The target was a PIG-L family deacetylase from a Candidatus Woesearchaeota archaeon; the sequence used may represent one domain of the protein.

Target sequence: MILVLVAHPDDEILGCGGTIAKYAQDGEEVISIIFSDGDPVHKSKDFTIKRRKESIAAGKKLGISDTVFLGLPDKPFIPLLKDKHILKRINNILNKLAPKVIFTHMPDDPHPMHANISKLVNELTKDRDIEVYTFAITSPLKVKQRDMPRLYIDISDTFDEKKAALKEFKSQEFWLMYYKNITFMMNKIAGLKSHHKYAEVFYKW

The starting design was a 78-residue minibinder: MEYEIDAVLRDEKGKELDRERLIVSPDENYVTFRLPVKGQPPLIIRIAVLFAKSDRDVLEFPDPKGEVLFLHISPRRV

Modelled complex:
């Protein structure tokens, strides 16, 4: 089974939406864990509920088996490794699900919450027989990880599903108009580099 | 029940540099490649078997000389 750990609703689609759809269609169980409540300005509980519904609807389009919402405050500098409740909850999830593969944020992601989740995943998986693959969202041109292997996953057959899933995030339409175009351009560039129409790029730890 | 996996190492221009054929049990979760690098210890990389079952997935390795090496992985069912 595949586990996806991300900060915000939509990160799982932007980072690995084509890959999720590809392996879900091959019969792999995919579970997504969303850490934040998605409400950085503390608008309302209704806003959090709306974002959760959007993530669930997007996940269904990709074949995500289940989505878990941790409900953490959307704050950039939460010390996740000092939070005993989060450590216990993630360890229990890892013990119960025993994932073969984890997708998560790159450790040098300029968004502090993305980097903190990456650090947490690294700490909790280093003594487990689990392969971790990382992706970039906020800095797709960041190349400081160039001495690490890159995995290009061909998403040519699932790129349309990725696009359709992103349309489910109506509350994020303004932000996604900007970020989705950058992401789609990078999927095309990665495709050309790997001799495919579209690809998603991951860095293996 | 076993899979044969062809791994072909290519340079940026598509020239084949090396190839390896591995037999992987369907019970295994990971496959390990050992790639020769001239004048250095072999590059060892482990990936999930589910990625090695796709005939379109590609691994890119940085070359210390600034070039890029590609490992093309193709499954064969026996």
């Amino acid at each position: 089974m595949i586990l996806v750990l991300v900060a915000h609703p939509d990160d799982e689609i932007l980072g690995c939406g084509g890959t999720i759809a590809k392996y879900a269609q091959d019969g792999e169980e995919v579970i997504s864990i969303i850490f934040s409540d998605g409400d950085p300005v503390h608008k309302s509980k209704d806003f959090t509920i709306k974002r959760r519904k959007e993530s669930i609807a997007a996940g269904k389009k990709l074949g995500i088996s289940d989505t878990v919402f941790l409900g953490l405050p959307d704050k950039p500098f939460i010390p996740l490794l000092k939070d005993k409740h989060i450590l216990k909850r993630i360890n229990n999830i890892l013990n119960k699900l025993a994932p073969k593969v984890i997708f998560t944020h790159m450790p040098d992601d300029p968004h502090p919450m993305h980097a903190n989740i990456s650090k947490l995943v690294n700490e909790l998986t280093k003594d487990r027989d689990i392969e971790v693959y990382t992706f970039a969202i906020t800095s797709p041109l960041k190349v400081k990880q160039r001495d690490m292997p890159r995995l290009y996953i061909d998403i040519s057959d699932t790129f349309d599903e990725k696009k359709a899933a992103l349309k489910e995030f109506k509350s994020q339409e303004f932000w996604l108009m900007y970020y989705k175009n950058i992401t789609f351009m990078m999927n095309k560039i990665a495709g050309l580099k790997s001799h495919h129409k579209y690809a998603e790029v991951f860095y293996k730890w | 029940m076993e899979y044969e996996i062809d791994a072909v190492l290519r340079d940026e221009k598509g020239k084949e540099l090396d190839r390896e054929r591995l037999i992987v049990s369907p019970d295994e979760n990971y496959v390990t490649f050992r790639l020769p690098v001239k004048g250095q210890p072999p590059l060892i990389i482990r990936i999930a078997v589910l990625f090695a079952k796709s005939d379109r997935d590609v691994l890119e390795f940085p070359d210390p000389k600034g070039e890029v090496l590609f490992l093309h992985i193709s499954p064969r069912r026996v």

The site on the target combined a hydrophobic patch around Tyr23, Val101 and Tyr133, an exposed strand from Arg150 to Asp154, and a charged edge formed by Lys100, Asp129 and Glu131. All structures and binding outcomes reported here came from computation, and none was measured. Each variant was compared with the parent, the best design up to that point. Mutations refer to the binder, and their contact partners to the target.

The first variant combined Asn29→Asp and Arg56→Gly, both in loops. Asn29 had hydrogen-bonded to target Lys100, while Arg56 had formed salt bridges with Asp154 and Asp157 and lain against His196. Predicted binding was stronger, and this variant became the parent. Asp29 formed a salt bridge with Lys100, and Gly56 kept only a backbone hydrogen bond to His196. The new charge pair may have contributed, and the arginine's salt bridges appeared dispensable.

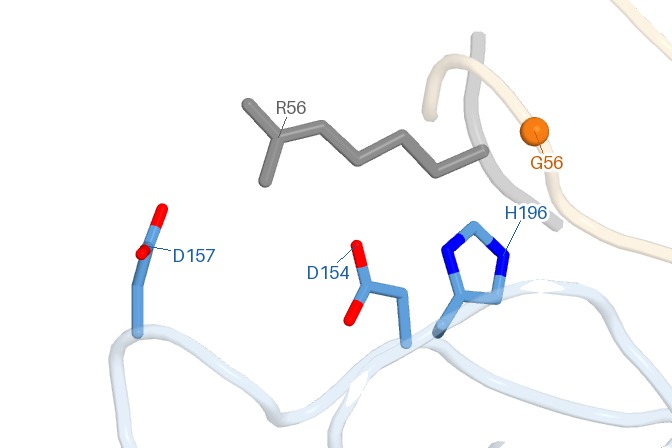
Arg56→Gly near target Asp154, Asp157 and His196, with the old side chain gray, the new one orange and target residues blue. In every panel, a dashed line is a polar contact in that particular model; a bond that most other predictions lack is treated as absent in the text.

Phe51→Tyr was paired with Gly56→Thr. Phe51, in the binder's helix, had nestled among target Tyr23, Val101, Phe103, Tyr133, Leu151 and Ile153, and Gly56 had held the bond to His196. The result was a large predicted loss, and the binder could not be placed reliably. A hydroxyl may have suited the hydrophobic pocket poorly, or threonine may have strained the loop.

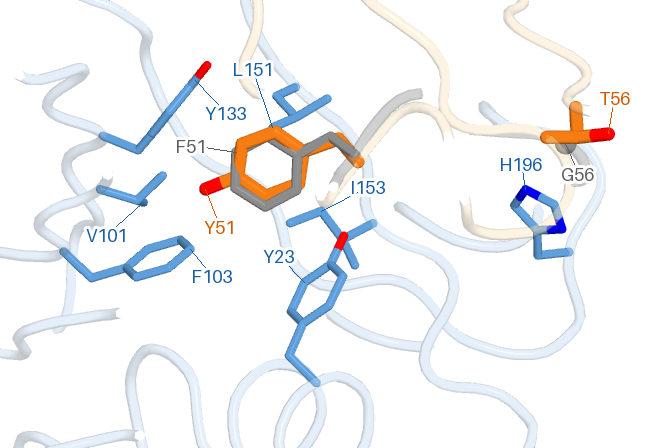
Phe51→Tyr and Gly56→Thr, with target Tyr23, Phe103, Tyr133 and His196.

Phe51→Leu changed the same pocket residue, alongside Leu59→Lys at a strand position that had rested on target Leu151. Predicted binding was weaker, with no dependable model of the complex. Leucine may have fitted the pocket less well, or lysine may have spoiled a nonpolar contact.

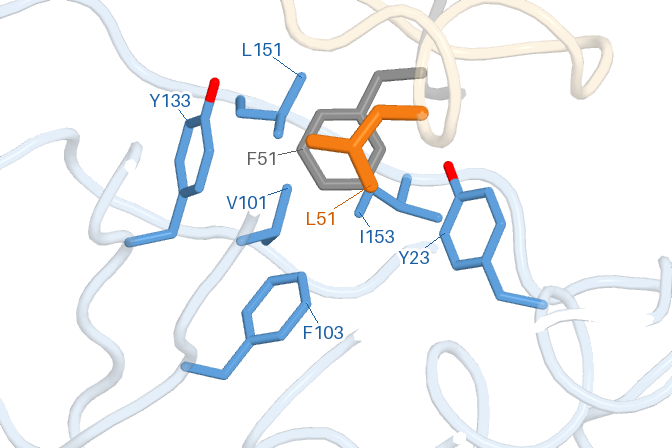
Phe51→Leu among target Tyr23, Val101, Phe103 and Tyr133.

Tyr30→Arg came with Leu59→Glu, again opposite target Leu151. Tyr30, on a strand, had lain across Lys100, Asp129 and Glu131 and hydrogen-bonded to the backbone of the first two. The pair was expected to hurt greatly, and the binding mode was uncertain. Nearby acids might have favored arginine, but any such benefit seemed outweighed by losing the ring, the leucine or both.

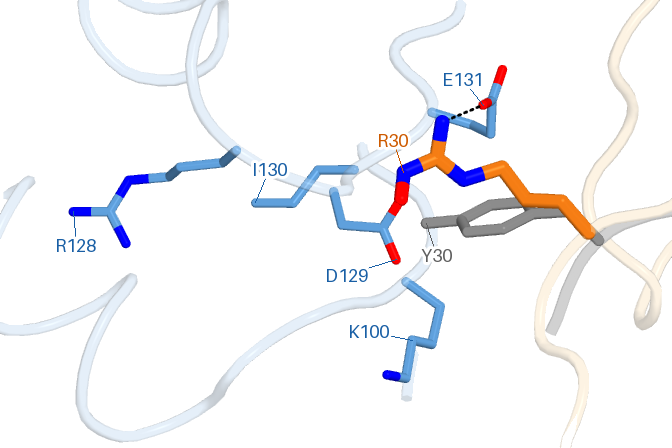
Tyr30→Arg beside target Lys100, Asp129 and Glu131.

Arg46→Met altered a strand residue that had formed salt bridges with target Asp129 and Glu131, and Phe51→Pro replaced the ring in the pocket. Predicted binding was much weaker, and no trustworthy complex emerged. Methionine could not supply the charge pairs, and proline probably distorted the helix.

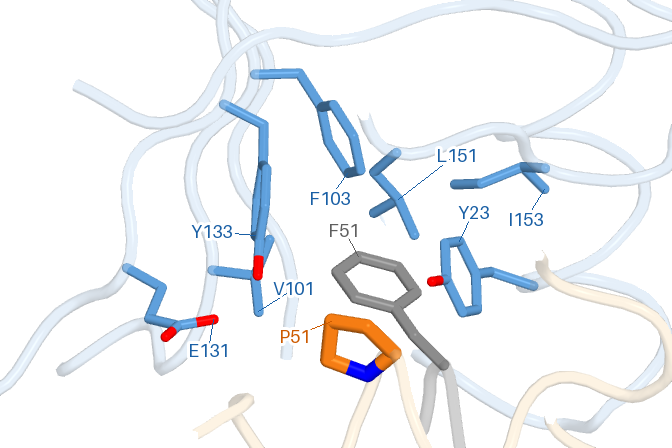
Phe51→Pro facing target Tyr23, Val101, Phe103 and Tyr133.

Ala48→Trp and Leu50→Phe enlarged two neighboring residues. The backbone of Ala48 had hydrogen-bonded to target Tyr133, and Leu50, in the helix, had touched Ile2 and Tyr23. A large predicted loss followed. The binder's position was unresolved, although crowding by one or both rings was a plausible cause.

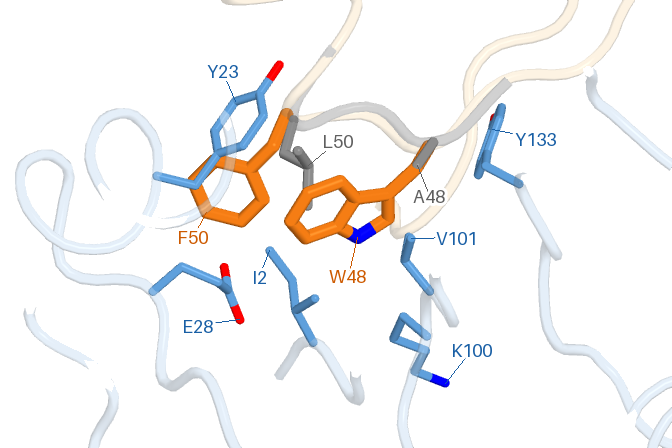
Ala48→Trp and Leu50→Phe near target Ile2, Tyr23, Val101 and Tyr133.

Asp29→Glu lengthened the salt-bridge partner of target Lys100, while Ile47→Gln replaced a strand residue lying against Lys204. These mutations were expected to hurt, and the modelled arrangement was unreliable. Glutamate kept the charge, so its extra reach or the loss of a hydrophobic, strand-favoring isoleucine may have been responsible.

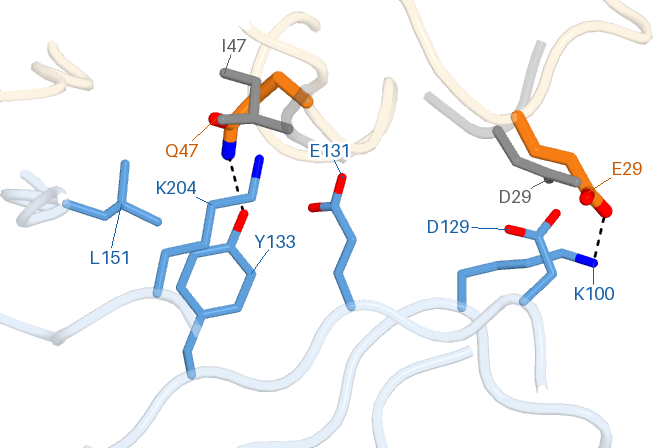
Ile47→Gln and Asp29→Glu, with target Lys100, Leu151 and Lys204.

Phe51→Met returned to the pocket, together with Pro62→Leu at a strand position touching target Arg146 and Asp147. Predicted binding was much stronger, and both mutations were carried forward. Met51 contacted Tyr23, Val101, Phe103 and Tyr133, and Leu62 packed against Met148. Binder Leu50 exchanged Tyr23 for Glu28 and Val101, and binder Ser54 gained a hydrogen bond to Asp26. Flexible methionine may have let the helix settle differently while leucine added a hydrophobic contact, but their contributions were not separated.

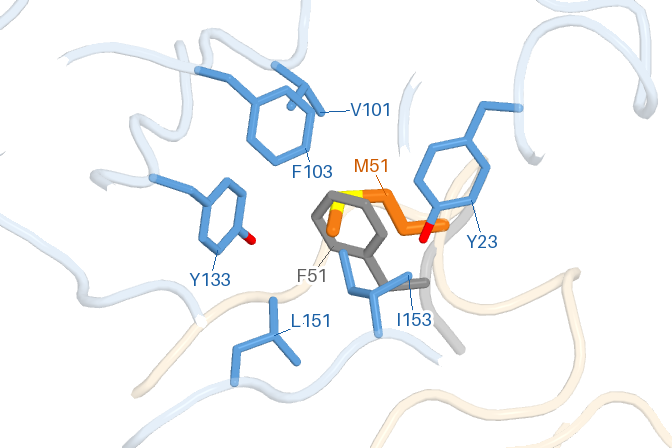
Phe51→Met among target Tyr23, Val101, Phe103 and Tyr133.

Ala48→Pro was combined with Ser54→Gln. In this parent Ala48 only grazed target Val101 and Tyr133, and Ser54, in a loop, held the bond to Asp26. The outcome was a predicted loss. Pro48 packed against Val101 and Tyr133, and Gln54 retained the hydrogen bond while also touching Lys22 and Tyr23. These added contacts did not explain the result.

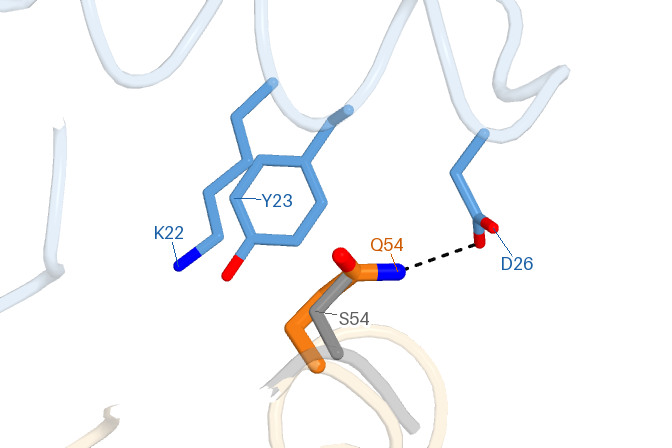
Ser54→Gln beside target Lys22, Tyr23 and Asp26.

Leu43→Tyr and Asp57→Val changed two strand residues. Leu43 had rested on target Pro149, whereas Asp57 by then made only marginal contact with Lys22, Tyr23 and Leu151 to Ile153. The pair was expected to help and was adopted as the parent. Tyr43 stayed on Pro149 and Val57 packed against Ile153, although binder Gly56 lost its bond to His196. Exchanging a poorly paired charge for a nonpolar, strand-favoring residue may have helped, as may the ring on proline.

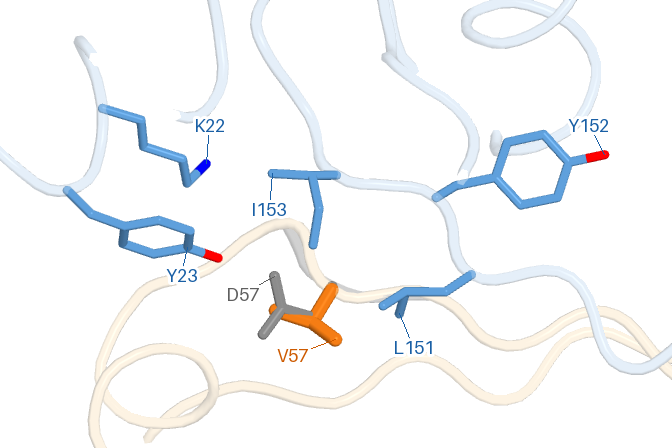
Asp57→Val near target Tyr23, Leu151, Tyr152 and Ile153.

Tyr30→Val and Leu59→Asp revisited the ring on the target's charged edge and the leucine on its Leu151. Predicted binding weakened. Val30 reached only Glu131, Asp59 scarcely met the target strand, and binder Arg46 lost its salt bridge with Asp129. Both replacements were probably too short to preserve the original packing.

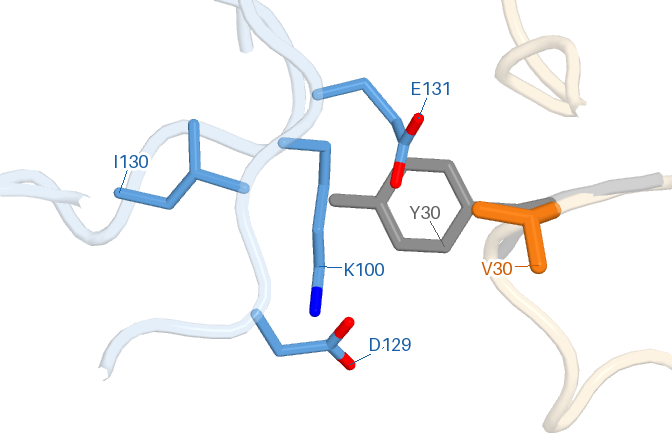
Tyr30→Val opposite target Lys100, Asp129 and Glu131.

Ala48→Pro was next paired with Gln40→Glu. Ala48 now made a backbone hydrogen bond to target Tyr133, and Gln40, in a loop, had no persistent partner. Predicted binding was essentially unchanged, and the parent was retained. Glu40 also found no partner, while Pro48 traded the hydrogen bond for packing on Val101 and Tyr133. Proline's apparent tolerance suggested that Ser54→Gln caused the earlier loss, although the parents differed.

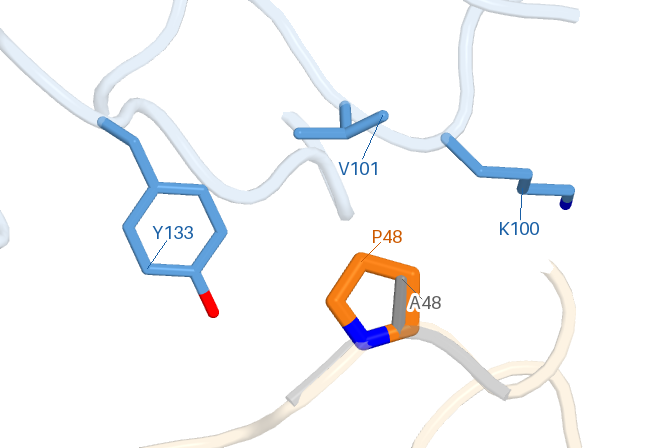
Ala48→Pro near target Lys100, Val101 and Tyr133.

Arg46→Ala and Phe61→Val shortened two strand residues, the first paired with target Asp129 and Glu131 and the second lying on Pro149. The predicted loss was large. Val61 still touched Pro149, but Ala46 hardly reached the target, and binder Ile47 and Ala48 lost contacts with Leu151 and Tyr133, respectively. The missing salt bridges were a likely cause, though the smaller residue at 61 may have contributed.

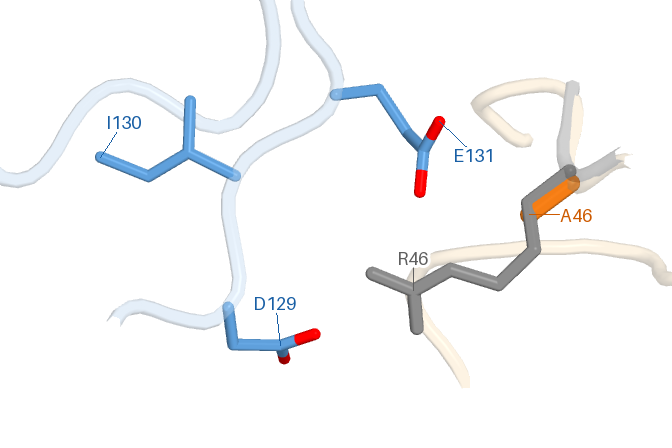
Arg46→Ala opposite target Asp129, Ile130 and Glu131.

Gly14→Asn, at a loop position that brushed target His195, accompanied Tyr30→Asp on the charged edge. Binding was predicted to be weaker. Asn14 packed against His195, but Asp30 lost the tyrosine's contacts and sat close to Asp129 and Glu131, where like charges probably repelled.

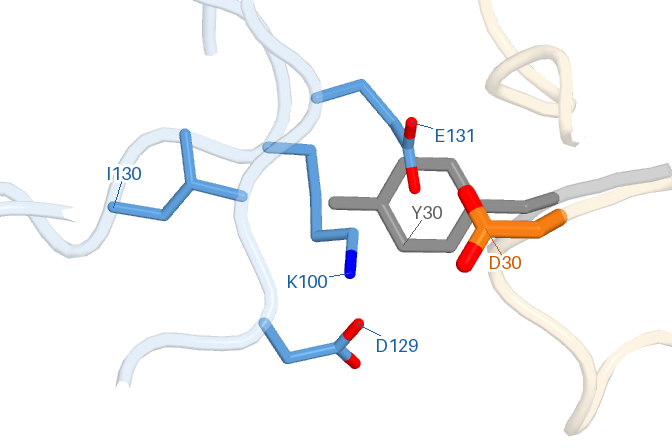
Tyr30→Asp beside target Lys100, Asp129 and Glu131.

Asp55→Trp changed a loop residue whose backbone bonded to target Lys22, and Val57→Met replaced the contact with Ile153. Together they were expected to hurt substantially. Trp55 lay against Lys22 and Asp26 without the hydrogen bond, Met57 moved to Leu151, and binder residues 30, 46 and 47 each lost a contact. The larger side chains may have shifted the binder.

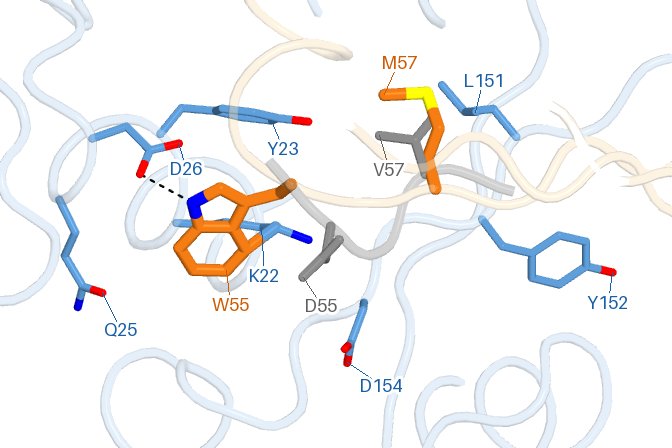
Val57→Met and Asp55→Trp, with target Lys22, Asp26 and Leu151.

Arg46→Phe replaced the partner of target Asp129 and Glu131, and Leu50→Tyr altered the residue touching Ile2, Glu28 and Val101. Predicted binding was weaker. Tyr50 kept the same partners, and Phe46 packed against Glu131 but formed no salt bridges. As with methionine and alanine at 46, the missing charge was a plausible cause.

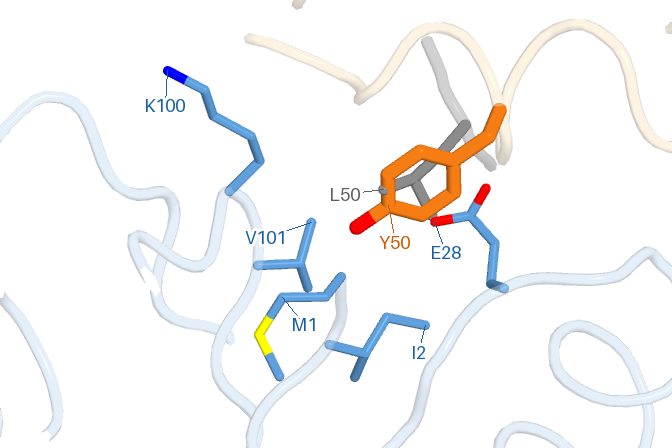
Leu50→Tyr near target Ile2, Glu28 and Val101.

The best design overall carried Asn29→Asp, Leu43→Tyr, Phe51→Met, Arg56→Gly, Asp57→Val and Pro62→Leu. Its interface was modelled with confidence, and its predicted binding was much stronger than that of the starting design.

Final sequence: MEYEIDAVLRDEKGKELDRERLIVSPDEDYVTFRLPVKGQPPYIIRIAVLMAKSDGVVLEFLDPKGEVLFLHISPRRV

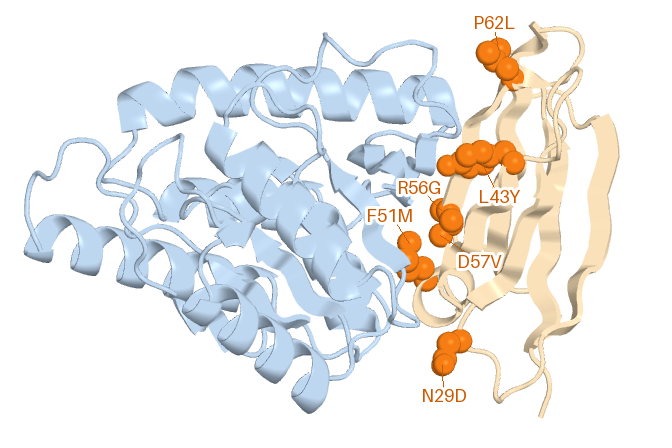
The final complex, with the target pale blue, the binder pale orange and side chains that differ from the start shown as orange spheres.

Because mutations came in pairs, the preferences at single positions remained inferences. At the target's charged edge, the predictions favored a binder with Asp29 against Lys100, Tyr30 spanning Lys100, Asp129 and Glu131, and Arg46 pairing with both acids. At the hydrophobic patch, they favored flexible, nonpolar Met51, supported by Leu50 and a compact residue at 48. Along the target's exposed strand, binder Val58 and Glu60 supplied backbone hydrogen bonds to Tyr152 and Arg150, with Glu60 adding a salt bridge to Arg150. Around them, the predictions favored hydrophobic side chains, with Val57 on target Ile153, Ile47 and Leu59 on Leu151, Tyr43 and Phe61 on Pro149, and Leu62 on Met148. They disfavored variants that replaced Tyr30, removed the charge at 46, put a charge at 59, or added bulky side chains at 48, 50 or the loop from 54 to 56.